# A nanobody against an aryl-sulfate sulfotransferase

A histidine in a loop just beyond a helix marked this site on an aryl-sulfate sulfotransferase from an Acetobacteraceae bacterium. Its ring offered both a flat packing face and nitrogens for hydrogen bonding, while the neighbouring helices presented a largely hydrophobic patch edged with acidic residues.

Target sequence, possibly one domain of the protein: MPFSKKKGGNASHLQKRSLSISGHATSIALEKEFWDILESAAQRKKIALSKFISNIDSHQREGRPLTSTLRLKALEEAFLSANKHTSLGKYES

Starting nanobody (VHH): QVQLVESGGGLVQAGGSLRLSCAASGSIDHVINMGWYRQAPGKQRELVAAIFIGGIIAYADSVKGRFTLSRDNAKNTVYLQMNSLKPEDTAVYYCNVQKKTEYWGQGTQVTVSS

Here is the predicted structure of the unmutated complex.
Amino acid sequence: MPFSKKKGGNASHLQKRSLSISGHATSIALEKEFWDILESAAQRKKIALSKFISNIDSHQREGRPLTSTLRLKALEEAFLSANKHTSLGKYES
Amino acid sequence: QVQLVESGGGLVQAGGSLRLSCAASGSIDHVINMGWYRQAPGKQRELVAAIFIGGIIAYADSVKGRFTLSRDNAKNTVYLQMNSLKPEDTAVYYCNVQKKTEYWGQGTQVTVSS
């Protein structure tokens, strides 16, 4: 039974940040690459990361933890980023 | 900074197999995406297969069941096993790694003859 997983790396796997979200100080923990893509998405929209996250938080309604919603958003953004190199929906040369 | 070097391309008859390798010179830990794109002459570049953030792997519909993406973390290398190759798979194949910045390999030619 091989136990083949990442070893030797010490893992600060989660990076914790305290952000003001909709007027409340909120502590959020995500892996570095999740923070990276969310920051990139906020930069494309020309808004602060805390504002970007506040917008996401204000639209969730089902008791879902904010971190779960942010991970889904990060995945969506990663798909969009990968597809920008495929000219999806482009009709010009 | 990450440098990517592809290898394993070549000429193969339809139905054959090739294994592409993408060796990275820097860390590929904590990447947003990594995988393979291809571009045939006169065609748009398309995503072939990628490992997305969180470890999700996806394939273009045209290659599902025939191509397998894998990585060897100890070697900082990503592989694309291509089986049951068809002439329409003929293209230059590019490795891509996305962190905060994107990195591309030089491309490796795959030619599938009928």

Residues are numbered sequentially along each chain, not by an antibody scheme. All structures and binding effects here were computed rather than measured, and the predictions may be mistaken.

At the start, that histidine, target His85, lay against binder Tyr37, Glu102 and Trp104. The binder's CDR1 and CDR2 loops covered the helical patch, which included target Phe34, Ile37, Leu75, Ala78, Phe79 and Ala82. Each round mutated the running best, and mutations were carried forward only if the variant ranked better.

## 1. N33S/F52T

N33S/F52T was predicted to bind far worse than the starting design. In CDR1, Asn33 had hydrogen-bonded to the backbone of target Ala78, while Phe52 in CDR2 had covered target Phe79 and Ala82. The variant could not be placed reliably. Shortening both side chains probably left this helix poorly covered, though their shares of the loss could not be separated.

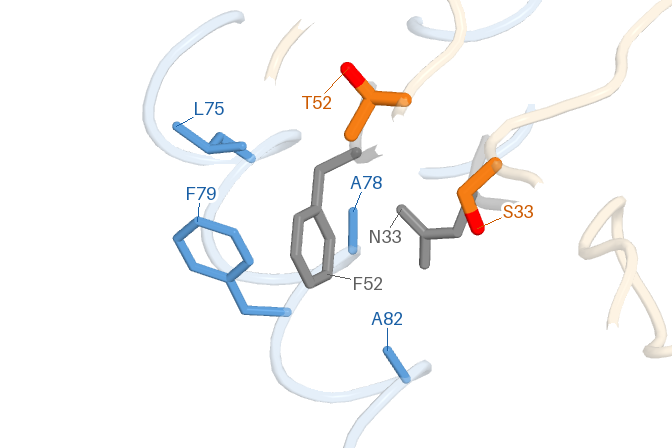
N33S/F52T laid onto the earlier pose near target Leu75, Ala78, Phe79 and Ala82, with old side chains gray, new ones orange and target residues blue. These views use one predicted model apiece and draw its polar contacts as dashes; only those that persist from model to model count as bonds in the text.

## 2. K100N/E102K

The CDR3 pair K100N/E102K ranked far worse. Binder Lys100 had rested against target Asp36, and Glu102 had formed a salt bridge with target Lys84 and a hydrogen bond to His85. No dependable binding mode emerged. Charge was a plausible cause, since the mutations removed a positive group near an acid and set lysine beside lysine.

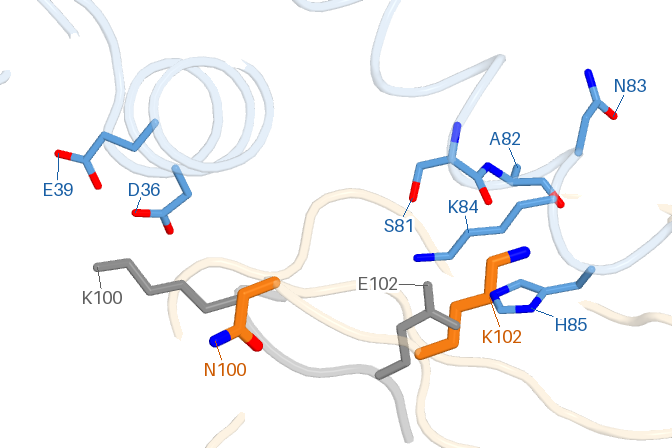
K100N/E102K superimposed on the earlier pose, with target residues including Asp36, Lys84 and His85.

## 3. N33I/I56V

N33I/I56V was predicted to strengthen binding and became the running best. Binder position 33 gave up its hydrogen bond to the target backbone and instead packed against Ala78, Ser81 and Ala82. In CDR2, the smaller Val56 still reached target Leu75, and Phe52 picked up a contact with target Ala78 as Ile53 lost one. Alanines leave a low, nonpolar surface on a helix, which may explain the fit of isoleucine, although neither mutation was tested alone.

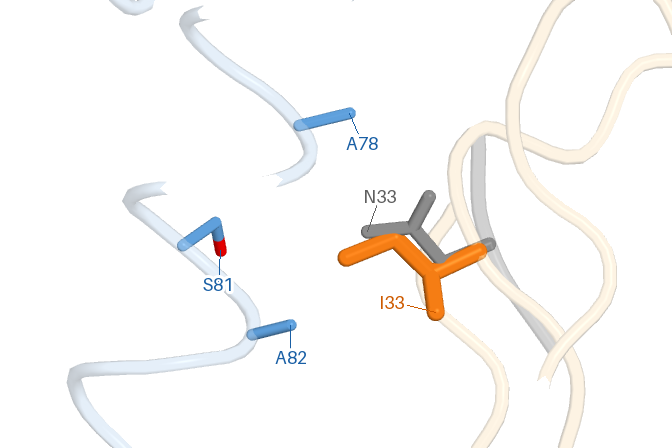
N33I beside target Ala78, Ser81 and Ala82.

## 4. I53F/G55D

With I53F/G55D in CDR2, predicted binding was essentially unchanged, and the pair was not kept. Binder Phe53 retained the isoleucine's contacts with target Glu33, Phe34, Ala74 and Leu75 and extended to Ile37 and Ala78. Meanwhile binder Ile32 exchanged target Ala78 for Glu33, and position 55 made no lasting contact before or after. The larger ring may have redistributed packing more than it improved it.

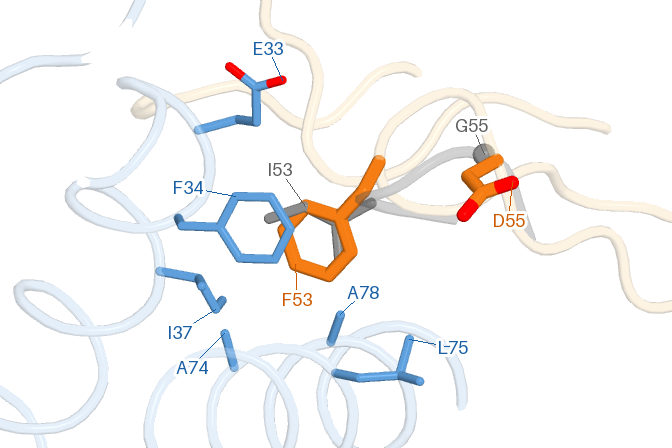
I53F/G55D with target Glu33, Phe34, Ile37, Ala74, Leu75 and Ala78.

## 5. I53F/N96F

I53F/N96F brought a large predicted loss. Binder Ile53 had sat on the helical patch, and Asn96 in CDR3 had only grazed target His85. The variant had no trustworthy pose from which to read new contacts. Because Phe53 had been tolerated in round 4, suspicion fell on Phe96 or on the difficulty of accommodating both new rings at once.

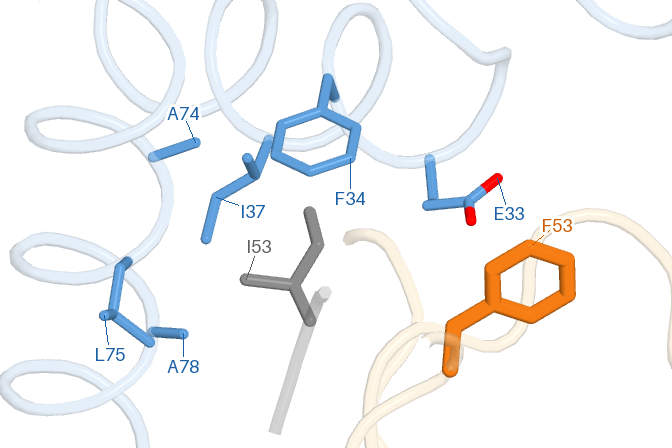
I53F laid onto the earlier pose among target residues including Phe34, Ile37 and Leu75.

## 6. M34I/G55D

M34I/G55D ranked better, and both mutations joined the running best. Neither binder position, 34 in CDR1 or 55 in CDR2, touched the target consistently before or after, so contacts did not explain the gain. An effect on loop shape was conceivable, since isoleucine and aspartate are less flexible than the residues they replaced.

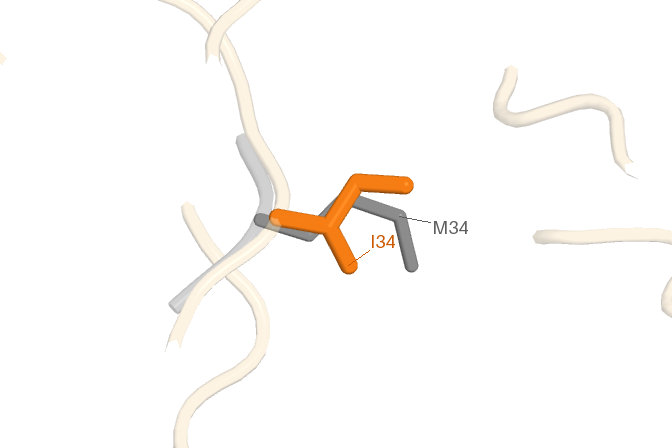
M34I in the binder, with no target residue near enough to be drawn.

## 7. D29S/N96F

The D29S/N96F variant was expected to be a stronger binder and became the running best. Binder Phe96 packed against target His85, which the asparagine had not steadily engaged, while Glu102 stopped packing there but kept its hydrogen bond. Position 29 in CDR1 stayed off the interface, though neighbouring His30 gained packing and a hydrogen bond with target His13.

An aromatic ring is a natural partner for histidine, but either mutation could have contributed. Phe96 had also been present in round 5, so its effect apparently depended on the surrounding sequence.

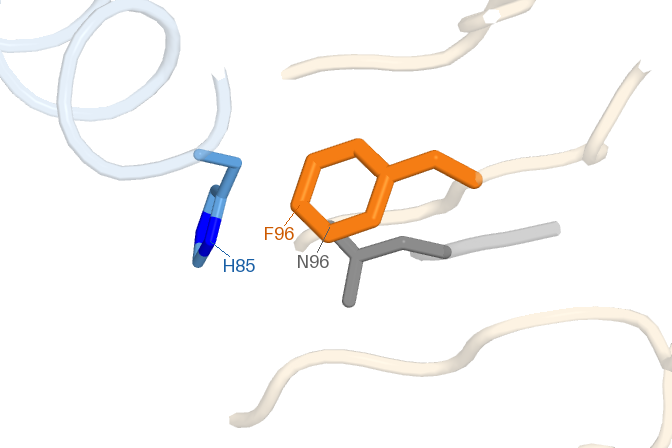
N96F beside target His85.

## 8. H30L/F96S

H30L/F96S was predicted to weaken binding greatly. Binder Leu30 still touched target Glu33, but its hydrocarbon side chain could not reproduce the histidine's hydrogen bonds to Glu33 and His13. Binder Ser96 fell short of target His85, against which Glu102 packed once more. Elsewhere, binder Gln44 and Ile53 lost contact with target Leu88 and Ala74, respectively. The interface appeared to have loosened in both the helical and loop regions.

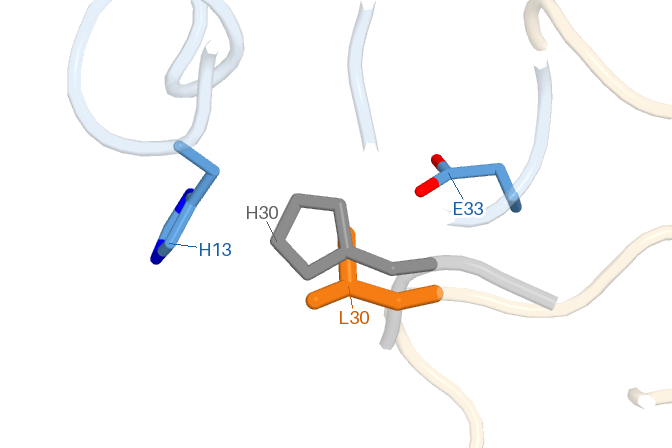
H30L with target His13 and Glu33.

## 9. I53L/G54N

I53L/G54N ranked far below the running best. Binder Ile53 had fitted against target Glu33, Phe34, Ala74 and Leu75, with Gly54 just brushing Phe34. The variant's placement was uncertain. Leucine preserves hydrophobicity, and position 53 had once accepted phenylalanine, so losing the glycine's small size or backbone freedom was a reasonable, though unproven, explanation.

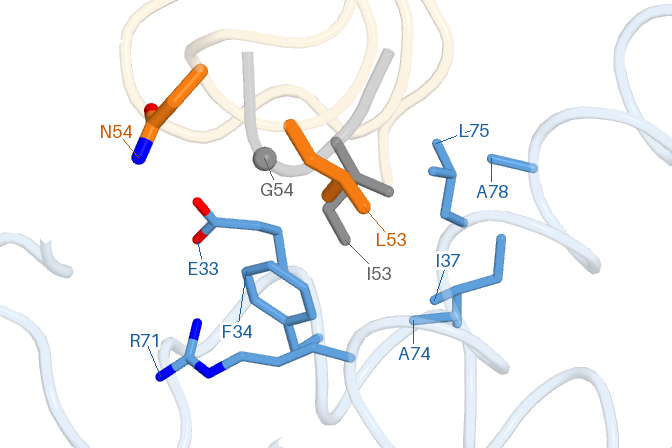
I53L/G54N overlaid on the earlier pose near target residues including Glu33, Phe34, Arg71 and Leu75.

## 10. I33E/I53P

A large predicted loss followed I33E/I53P. The binder's new glutamate only skimmed target Ala82 and His85, where isoleucine had covered Ala78 and Ala82. Binder Pro53 touched target Glu33, Phe34 and Ile37 but let go of Ala74 and Leu75. Hydrogen bonds from binder Gln98 and Glu102 also disappeared. A carboxylate facing alanines and a backbone-constraining proline probably both disturbed the fit along this helix.

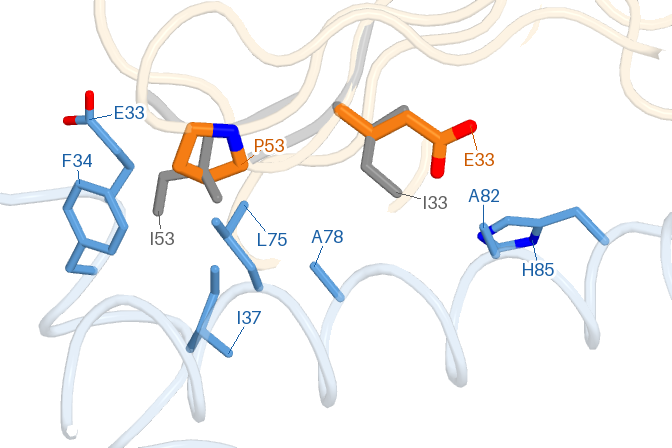
I33E/I53P with target residues including Phe34, Leu75, Ala78 and Ala82.

## 11. V31I/I32L

V31I/I32L, in CDR1, was predicted to bind much worse. Binder position 31 lost its faint contact with target Glu33, and Leu32 kept target Ile37 but no longer reached Ala78. Isoleucine branches closer to the backbone than leucine, a shape that may be needed to span these two residues. Even so, the modest contact changes only partly accounted for so large a drop.

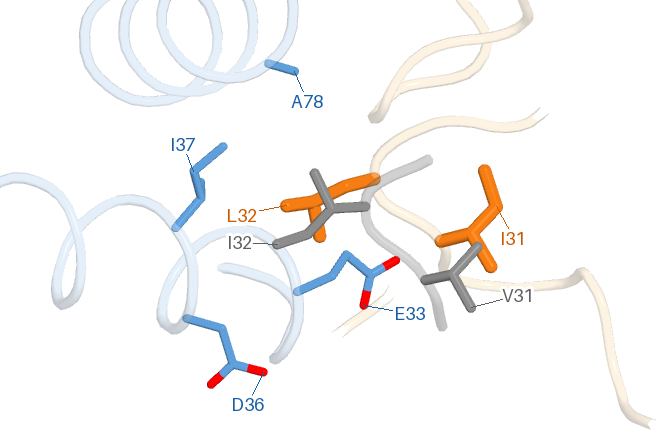
V31I/I32L near target Glu33, Asp36, Ile37 and Ala78.

## 12. H30M/V31G

H30M/V31G was expected to give a far weaker binder, and no reliable complex was obtained. Methionine lacks the ring nitrogens available to binder His30 for hydrogen bonding with target His13 and Glu33, echoing the leucine of round 8. Binder Val31 had hardly touched the target, but glycine there may have made CDR1 more mobile.

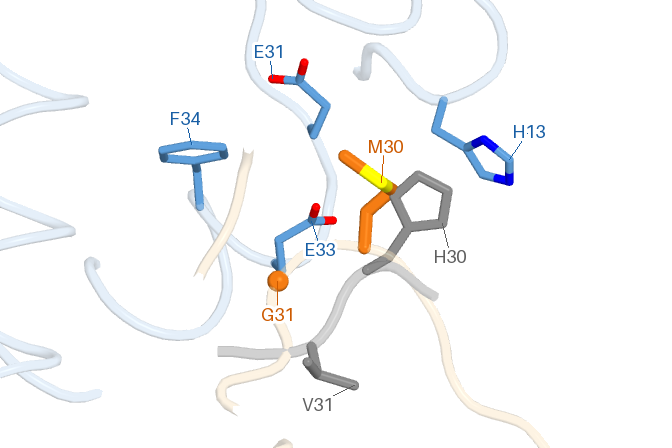
H30M/V31G laid onto the earlier pose near target His13, Glu31, Glu33 and Phe34.

## 13. D55S/F96I

D55S/F96I ranked far worse, leaving the binding mode unresolved. Binder Phe96 had lain against target His85, whereas Asp55 had no regular partner on the target. Isoleucine is hydrophobic but lacks a flat face, which suggested that shape mattered at position 96. An indirect cost from losing Asp55 could not be excluded.

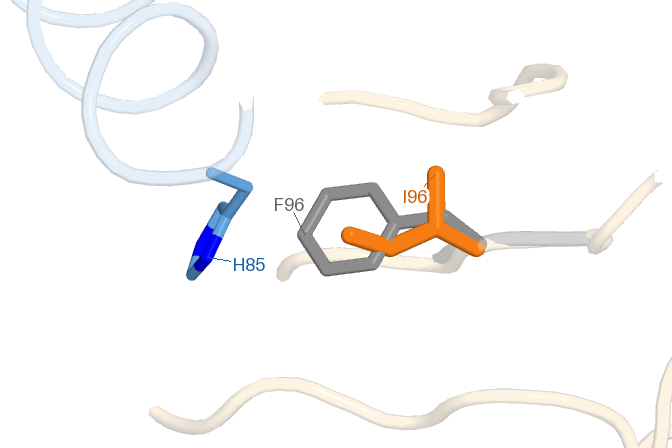
F96I superimposed on the earlier pose beside target His85.

## 14. F96L/Q98S

F96L/Q98S was predicted to weaken binding. Binder Leu96 made only glancing contact with target His85, and Ser98 lost the hydrogen bond that the longer glutamine had made to target Ser81. Binder Glu102 took up a hydrogen bond to that serine and packed against the histidine, perhaps softening the loss relative to the other variants that replaced Phe96.

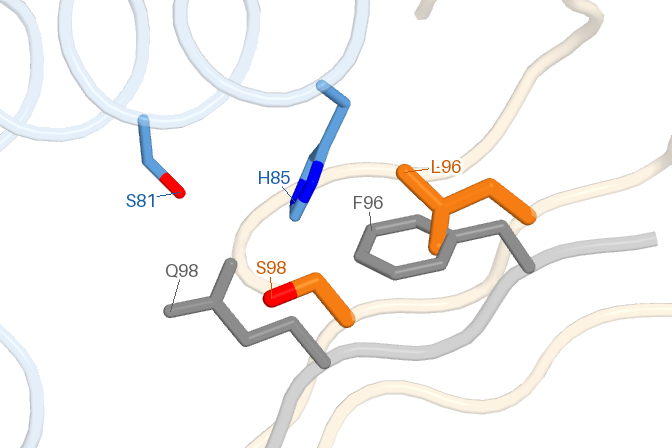
F96L/Q98S with target Ser81 and His85.

## 15. I57A/F96N

For I57A/F96N, the predicted loss was large. Returning binder position 96 to asparagine removed its packing on target His85, and binder His30 lost its hydrogen bond to target His13. Position 57 in CDR2 had no stable target contact with either side chain. The result again pointed to the ring at 96, although trimming Ile57 might also have unsettled its loop.

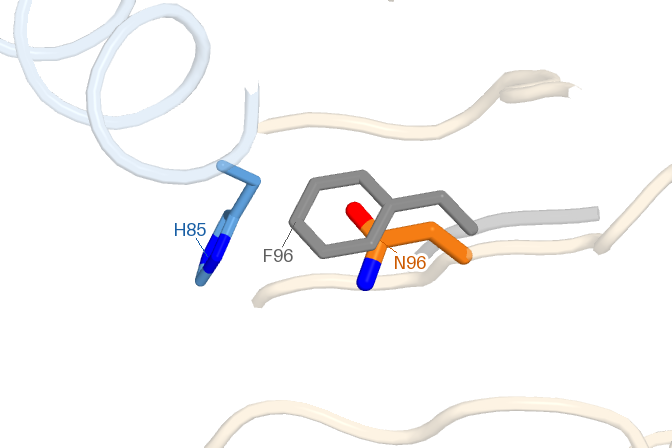
F96N next to target His85.

## 16. I33S/G54V

I33S/G54V was predicted to bind far worse and yielded no convincing pose. Serine offers little of the nonpolar surface that binder Ile33 had laid over target Ala78 and Ala82. Valine added bulk where binder Gly54 had passed close to target Phe34. Either could have been responsible, consistent with rounds 9 and 10.

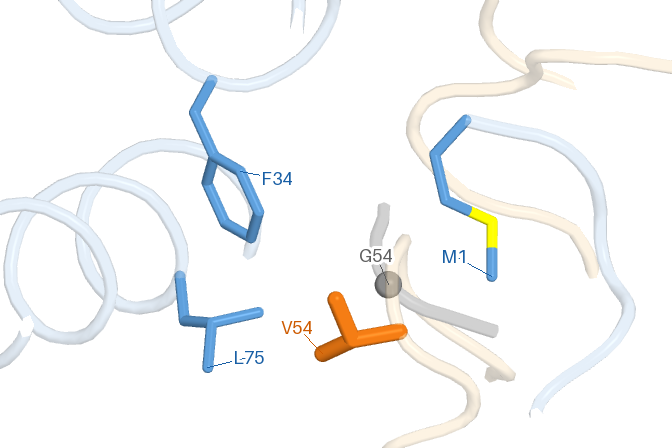
G54V near target Met1, Phe34 and Leu75.

## 17. F52Y/V56M

The CDR2 pair F52Y/V56M ranked far worse and could not be positioned with confidence. Binder Phe52 had covered target Leu75, Ala78, Phe79 and Ala82, with Val56 also against Leu75. Tyrosine's hydroxyl may have been costly to bury on this nonpolar surface, or the longer methionine may have crowded it.

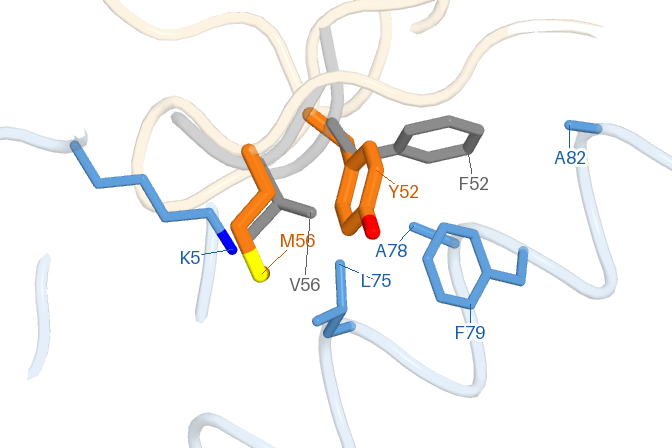
F52Y/V56M overlaid on the earlier pose near target Lys5, Leu75, Ala78, Phe79 and Ala82.

## What the target wants from a binder

The best design overall came from round 7 and carried D29S/N33I/M34I/G55D/I56V/N96F. It ranked far better than the start, and its interface was predicted with confidence.

Final sequence: QVQLVESGGGLVQAGGSLRLSCAASGSISHVIIIGWYRQAPGKQRELVAAIFIGDVIAYADSVKGRFTLSRDNAKNTVYLQMNSLKPEDTAVYYCFVQKKTEYWGQGTQVTVSS

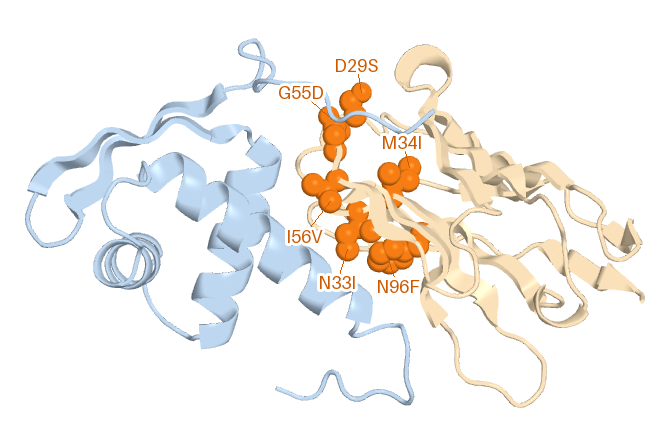
The final complex, with the target pale blue, the binder pale orange and side chains that differ from the start as orange spheres.

Around target His85, the predictions favored an aromatic enclosure of binder Phe96 and framework Tyr37 and Trp104. Hydrogen bonds supported it, from binder Glu102 to that histidine, Arg45 to its backbone and Gln98 to target Ser81.

On the helices, they favored closely fitting hydrophobic binder residues: Ile32 across target Ile37 and Ala78, Ile33 over the alanines, and Phe52, Ile53 and Val56 around target Leu75. At the polar edge, they favored binder His30, able to hydrogen-bond to target His13 and Glu33.

Because mutations came in pairs, single-position preferences remain inferences. Within that limit, the predictions favored keeping binder Gly54 and the charges of Lys100 and Glu102, and avoiding polar residues at binder position 33, nonpolar ones at 30 and nonaromatic ones at 96. Even conservative swaps at 32 and 52 accompanied large predicted losses, suggesting that this surface selects for side-chain shape as well as hydrophobicity.